Q: The target is a hydrolase from Actinomycetes: MSVTALDPNTALVVIDLQQGILAASTAPYPAREVLERSIALAGAFRAAKLPVVLVRVSFAADGGDVPPGRTEQNRGGAGPARPEGWDRLSAELLDPSDLVVTKHNWGAFHGTDLDVQLRRRGVTQIVLAGVATSIGVESTARAAHEHGYHVTLAVDAMSDLDAEAHRNSVQRIFPRLGETGTTEEVLALLAGSR

The starting binder is a nanobody, numbered sequentially along its chain: QVQLQESGGGLVQAGGSLRLSCTASGRTIAGYVIGWFRQAPGKDREFVAAIIGFSGTTDNAGSVKGRFTISRDNAKNTVYLQMNSLKPEDTAVYYCAAGYYRELDPIEGYAYWGQGTQVTVSS

A model of the two together, with the target as the first chain:
Amino acid sequence: MSVTALDPNTALVVIDLQQGILAASTAPYPAREVLERSIALAGAFRAAKLPVVLVRVSFAADGGDVPPGRTEQNRGGAGPARPEGWDRLSAELLDPSDLVVTKHNWGAFHGTDLDVQLRRRGVTQIVLAGVATSIGVESTARAAHEHGYHVTLAVDAMSDLDAEAHRNSVQRIFPRLGETGTTEEVLALLAGSR
Amino acid sequence: QVQLQESGGGLVQAGGSLRLSCTASGRTIAGYVIGWFRQAPGKDREFVAAIIGFSGTTDNAGSVKGRFTISRDNAKNTVYLQMNSLKPEDTAVYYCAAGYYRELDPIEGYAYWGQGTQVTVSS
Repeated sequence: MSVTALDPNTALVVIDLQQGILAASTAPYPAREVLERSIALAGAFRAAKLPVVLVRVSFAADGGDVPPGRTEQNRGGAGPARPEGWDRLSAELLDPSDLVVTKHNWGAFHGTDLDVQLRRRGVTQIVLAGVATSIGVESTARAAHEHGYHVTLAVDAMSDLDAEAHRNSVQRIFPRLGETGTTEEVLALLAGSR
Repeated sequence: QVQLQESGGGLVQAGGSLRLSCTASGRTIAGYVIGWFRQAPGKDREFVAAIIGFSGTTDNAGSVKGRFTISRDNAKNTVYLQMNSLKPEDTAVYYCAAGYYRELDPIEGYAYWGQGTQVTVSS
């Protein structure tokens, strides 16, 4: 077991469990399993009176907040329009007590008030879950590490569009940023420390 | 908050079978450990079986091992207790309960309780 501790002032941060992303085929875990594990984590954090942050990605209708850089993937022009409601967080996950952060980038800290929200609540550690492991989750983990948070990654409560990308994040990147564990390991530590 | 409703209790002869259902509303059972407890007249409420909603991992009390099976159907938001080879000693009110994961916790770890359903096993 790689996870060793949860701080007294820890917070759950769940990346992009929203309609359009939950509809995708994900690996190694189906999006539904990621959602269910995240629901269990969120419920336990709320019961412990710890912050739960639900992050979503969204963009303005005019596209003015889309990152403008030239990439190999955007050379072909605009892709298909996103379906109505693609950026709505899962109703099964939501609770009125949660903090909601809207990002316009991969990382949840970049251009948002996430750091302010966490620090003003005295948070020293985050537990990360959500989709996609190698993209929004990893970008958030890297930034959290650089901001000086202890980072715990619930690796069975995250998934990717490519299983190999998920495995690379979990095996090669995350151990350099923080500690990895399962949903059950995090829940057991939470219960034991309260 | 999750609300729980038991059903399926009744009168059965010794050696018979019953299946209890616990249907949840308000929240998905995936977020909880769901346990069955029972209370005979004049006795303390005792653990029967539990299941972790998101993983399906189960535990059974020694007294019912091999006779009772707990299962779940997350699509129906329901947990089942299949009770086989029933004995008069199994007569009790059966309660469904929900709590947060703590390694299939004792009764104190269950915050939400159903109203109970009577099971009576005649000899």

A: All structures and binding outcomes here are computed, not measured.

Q: The first candidate changes the binder's G to I at position 31 and Y to N at position 101. This would impair recognition of the target. True?

A: True, predicted recognition is greatly impaired, so the starting binder remains the working design. G31 in CDR1 grazes target I39 and A40, while Y101 in CDR3 rests against target E184, L187 and A188. The candidate has no reliable pose. Crowding at 31 or loss of the ring at 101 could be responsible.

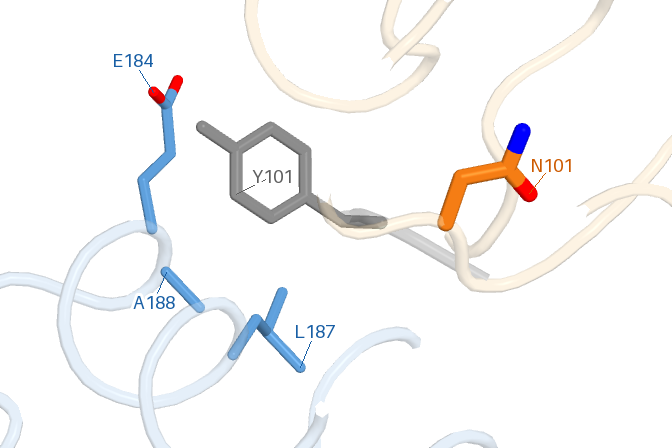
Y to N at position 101, overlaid on the earlier pose, with the old side chain gray, the new one orange and target E184, L187 and A188 blue. The close-ups each come from a single predicted structure, whose polar contacts are dashed; the text follows the consensus of the predictions, so the two can differ.

Q: True or false: A to Q at position 111 changes binding very little.

A: False; predicted binding improves, and Q111 joins the working design. Neither side chain at this CDR3 position keeps contact with the target, so the contacts don't explain the gain.

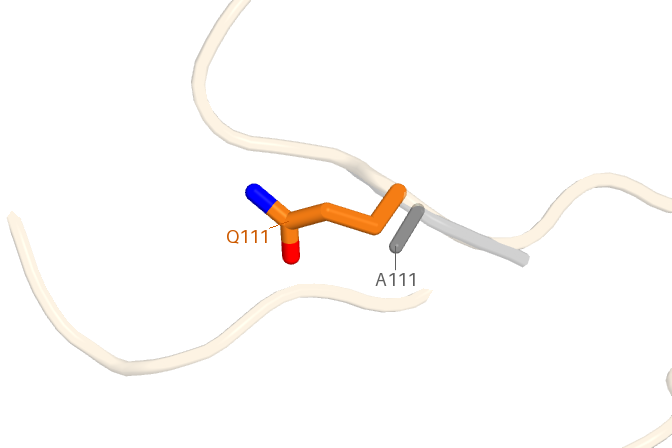
A to Q at position 111, with no target residue near enough to draw.

Q: Characterise the binding outcome of Y to H at position 100.

A: Greatly impaired predicted binding, so Y100 stays. Both rings at this CDR3 position lie against target G43, A44 and A47. Such small residues leave a fairly flat, nonpolar helix surface, which the smaller, more polar histidine may cover less well.

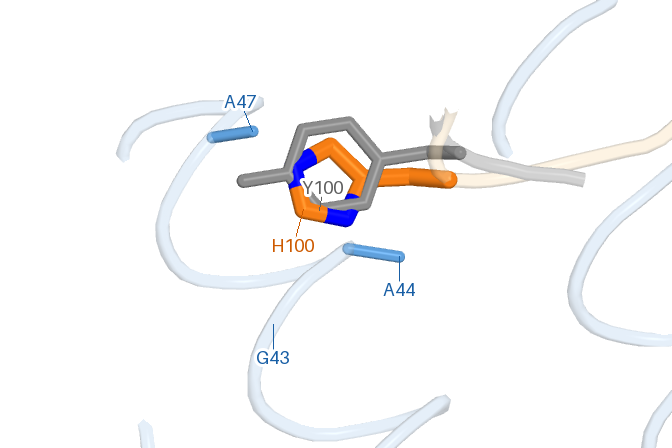
Y to H at position 100, with target G43, A44 and A47.

Q: How does binding shift, if at all, with F to H at position 54?

A: It shifts sharply downward in the prediction, so F54 stays. This CDR2 ring nestles among target E36, R37, A40, T183, E184 and L187, and with histidine no dependable pose emerges. Although several of those residues are charged, their carbon stems probably help form a nonpolar seat that suits phenylalanine.

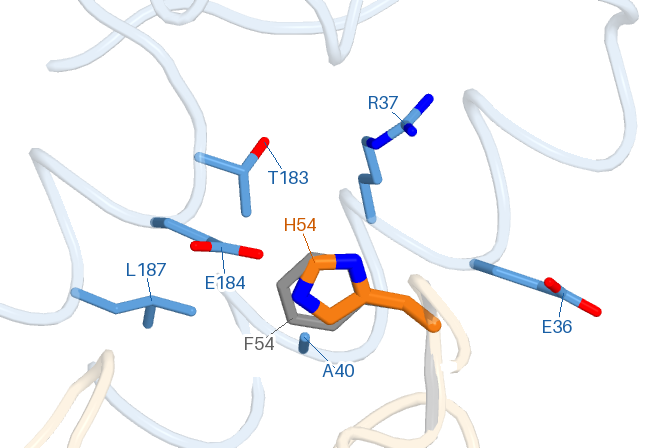
F to H at position 54, overlaid on the earlier pose, with target E36, R37, A40, T183, E184 and L187.

Q: T to S at position 28 with S to N at position 55 would impair recognition. True?

A: True, modelled recognition is much worse, and neither is kept. T28 in CDR1 leans on target I39, and S55 in CDR2 brushes target E184. The candidate cannot be placed confidently. Serine lacks a methyl group that may serve I39, and asparagine needs more room, but the effects can't be separated.

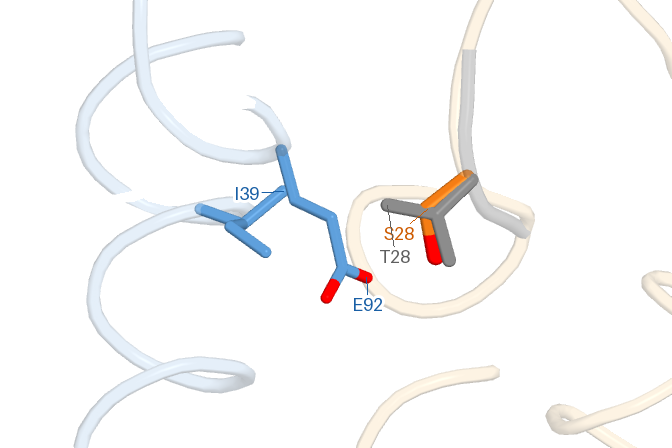
T to S at position 28, overlaid on the earlier pose, with target I39 and E92.

Q: True or false: T to D at position 28 with G to Y at position 31 changes binding very little.

A: False; predicted binding deteriorates severely, and both are dropped. T28 and G31 sit by target I39, and their replacements leave the pose uncertain. A charge beside that nonpolar residue could be costly, as could a ring where glycine took almost no space.

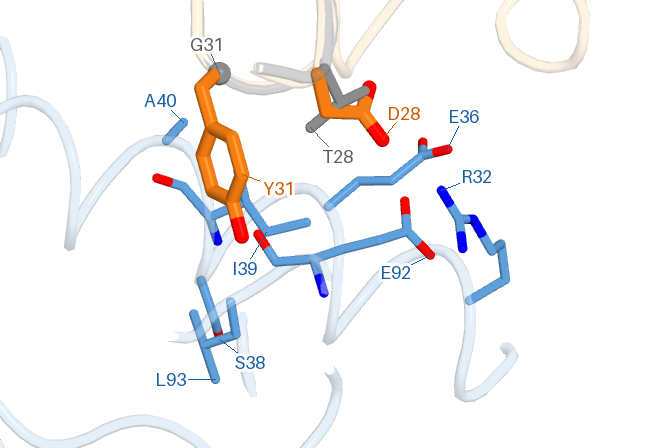
T to D at position 28 and G to Y at position 31, overlaid on the earlier pose, with target residues including E36, I39, A40 and E92.

Q: Characterise the outcome of F to D at position 54.

A: Heavily impaired predicted binding, with no trustworthy pose, so F54 remains. Aspartate removes the ring and would bring negative charge near target E36 and E184. Together with the histidine result, this suggests a need for nonpolar bulk.

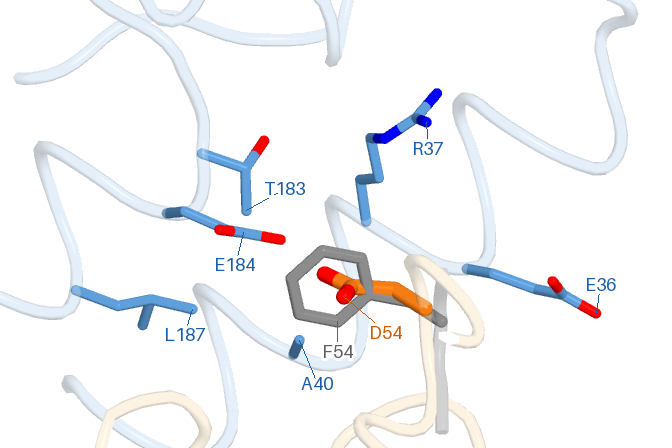
F to D at position 54, overlaid on the earlier pose, with target E36, R37, A40, T183, E184 and L187.

Q: Can you tell me how binding shifts, if at all, with G to F at position 31 and Y to W at position 100?

A: Computed binding shifts far downward, and neither is kept. G31 lies close to target I39 and A40, and Y100 covers target G43, A44 and A47. Enlarging both may overfill the space along this helix, though the new pose is uncertain. Every bulky replacement for G31 so far fares badly, but none comes alone.

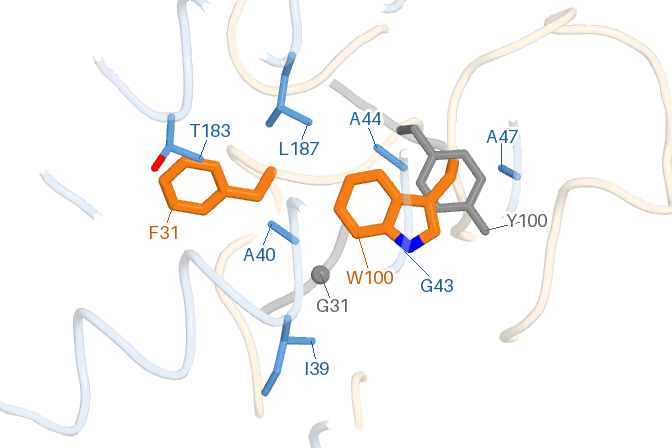
G to F at position 31 and Y to W at position 100, with target residues including I39, A40, G43, A44 and A47.

Q: Y to F at position 32 with T to R at position 57 would impair recognition. True?

A: Not true; predicted recognition improves, and both enter the working design. T57 in CDR2 hardly reaches target E184, whereas the longer, positive R57 forms a salt bridge with it. Binder Y101 also gains a hydrogen bond to E184. Position 32 in CDR1 has no lasting target contact either way, so arginine is the likelier cause, though it isn't tested alone.

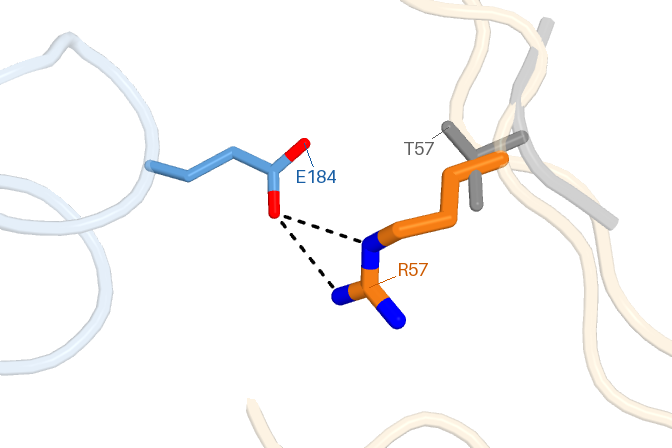
T to R at position 57, with target E184.

Q: True or false: R to A at position 102 with G to T at position 109 changes binding very little.

A: False; modelled binding improves, and both CDR3 substitutions are carried forward. Position 102 just skims target A191 before and after, and 109 makes no stable contact in either form. The contacts leave this gain unexplained.

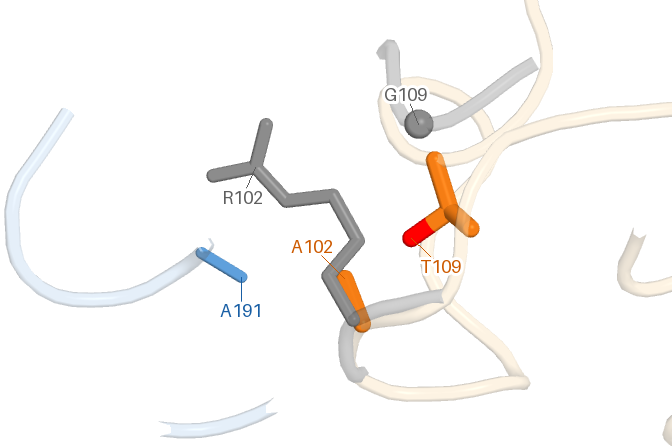
R to A at position 102 and G to T at position 109, with target A191.

Q: Characterise the outcome of R to T at position 27 with A to Y at position 102.

A: Strongly impaired predicted binding, so the working design stands. R27 in CDR1 sits near the similarly charged target R46, while T27 makes no steady contact, and Y102 presses more fully on target A191 than alanine does. Both changes look helpful, yet binder Y101 loses its hydrogen bond to target E184, perhaps reflecting a disturbed loop.

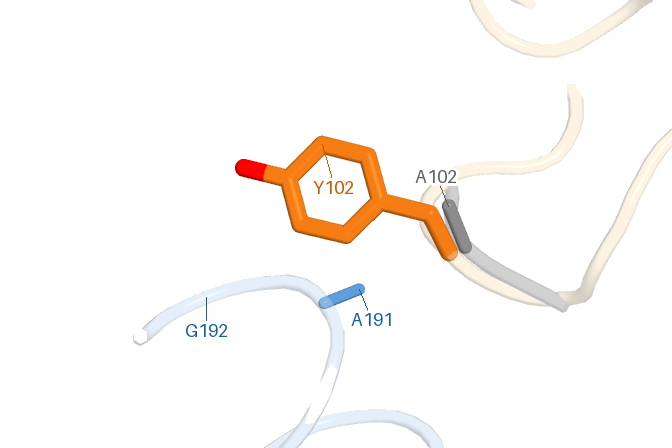
A to Y at position 102, with target A191 and G192.

Q: How does binding shift, if at all, with R to L at position 57 and Y to N at position 101?

A: It is predicted to shift steeply downward, and both are discarded. L57 only grazes target E184 and cannot form the salt bridge. N101 gives up tyrosine's contacts with target E184, L187 and A188 for a faint touch on A191, and the binder changes pose. Either loss could matter.

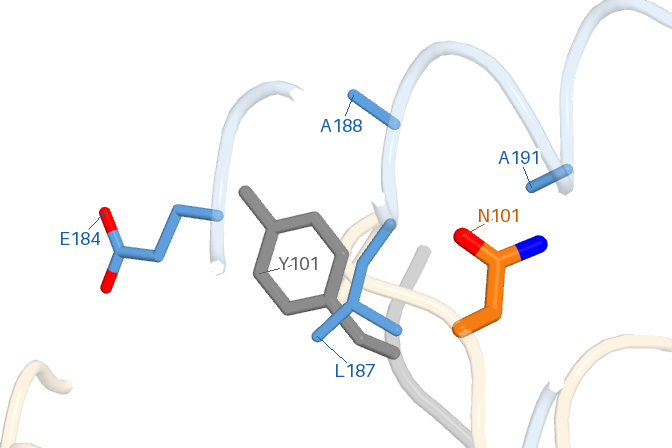
Y to N at position 101, with target E184, L187, A188 and A191.

Q: R to H at position 27 with R to Y at position 57 would impair recognition. True?

A: True, expected recognition is far poorer, so both arginines stay. Neither new residue holds a target contact, and target E184 loses both its salt bridge and its hydrogen bond from binder Y101. Once more, removing the positive charge near target R46 brings no net benefit, though the second substitution could mask one.

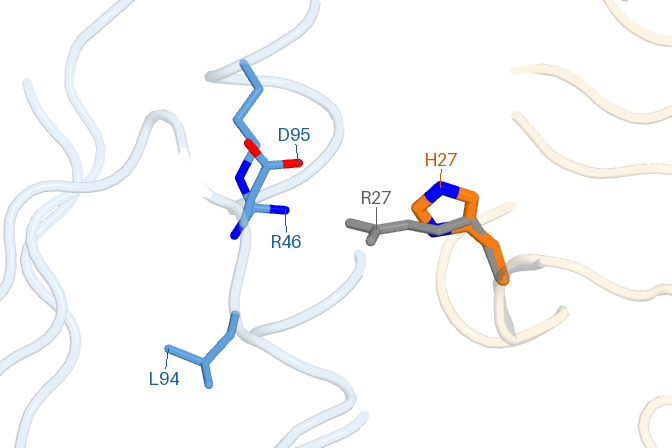
R to H at position 27, with target R46, L94 and D95.

Q: True or false: Y to Q at position 100 with Y to I at position 101 changes binding very little.

A: False; computed binding deteriorates greatly, and both tyrosines stay. Q100 hydrogen-bonds to the backbone of target A44 but keeps only A47 of the ring's packing partners. I101 retains target L187 while losing E184 and A188. The new hydrogen bond apparently cannot replace broad aromatic coverage.

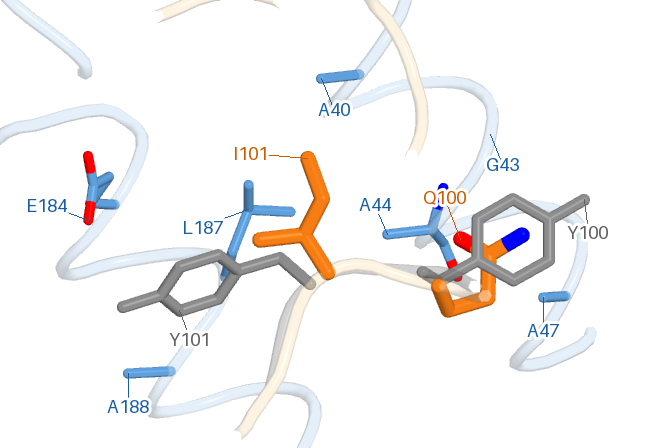
Y to Q at position 100 and Y to I at position 101, with target residues including A44, A47, E184, L187 and A188.

Q: Characterise the outcome of Y to F at position 101.

A: Essentially unchanged predicted binding, and the working design keeps Y101. Phenylalanine lacks the hydroxyl that bonds to target E184 but still lies against E184, L187 and A188. This suggests the ring matters more than the hydrogen bond, whose loss alone probably doesn't explain the earlier setbacks.

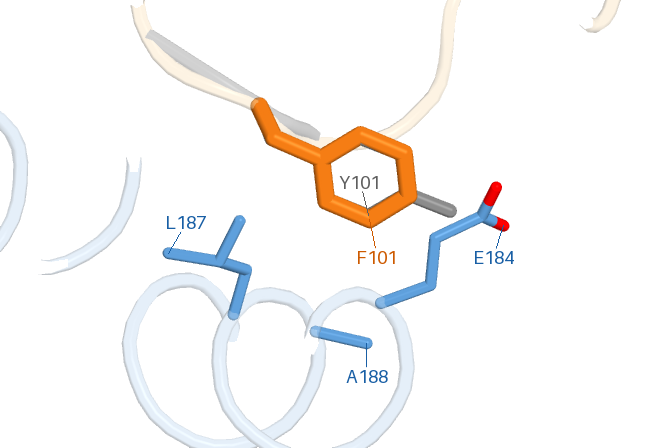
Y to F at position 101, with target E184, L187 and A188.

Q: Which design is best overall?

A: The one combining Y to F at position 32, T to R at 57, R to A at 102, G to T at 109 and A to Q at 111. It is predicted to bind far better than the start, with a confidently modelled interface: QVQLQESGGGLVQAGGSLRLSCTASGRTIAGFVIGWFRQAPGKDREFVAAIIGFSGRTDNAGSVKGRFTISRDNAKNTVYLQMNSLKPEDTAVYYCAAGYYAELDPIETYQYWGQGTQVTVSS

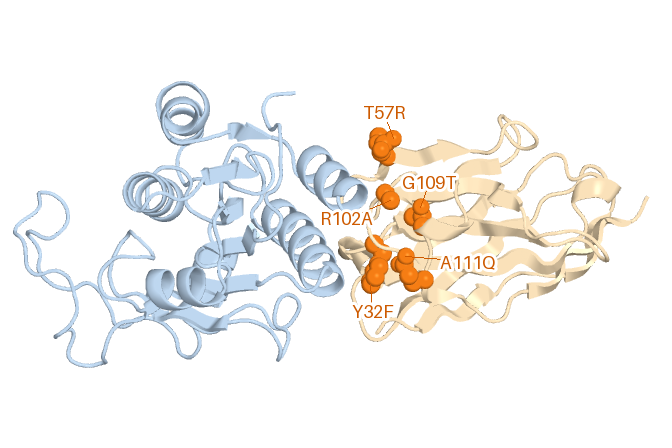
The final complex, with the target pale blue, the binder pale orange and side chains differing from the start as orange spheres.

Q: What does this target want from a binder?

A: The predictions favor aromatic rings against its helices: phenylalanine at 54 by target A40 and L187, tyrosine at 100 over target G43, A44 and A47, and either at 101. Around them, binder T28 and A30 rest on target I39 and E36 respectively, S55 hydrogen-bonds to target E184, and framework N74 to target E36. Paired substitutions also point toward arginine at 57 to meet target E184, and toward keeping glycine at 31.

The predictions disfavor histidine or aspartate at 54 and histidine at 100. Less certainly, since these come only in pairs, they argue against losing the ring at 101 or replacing binder R27 or T28.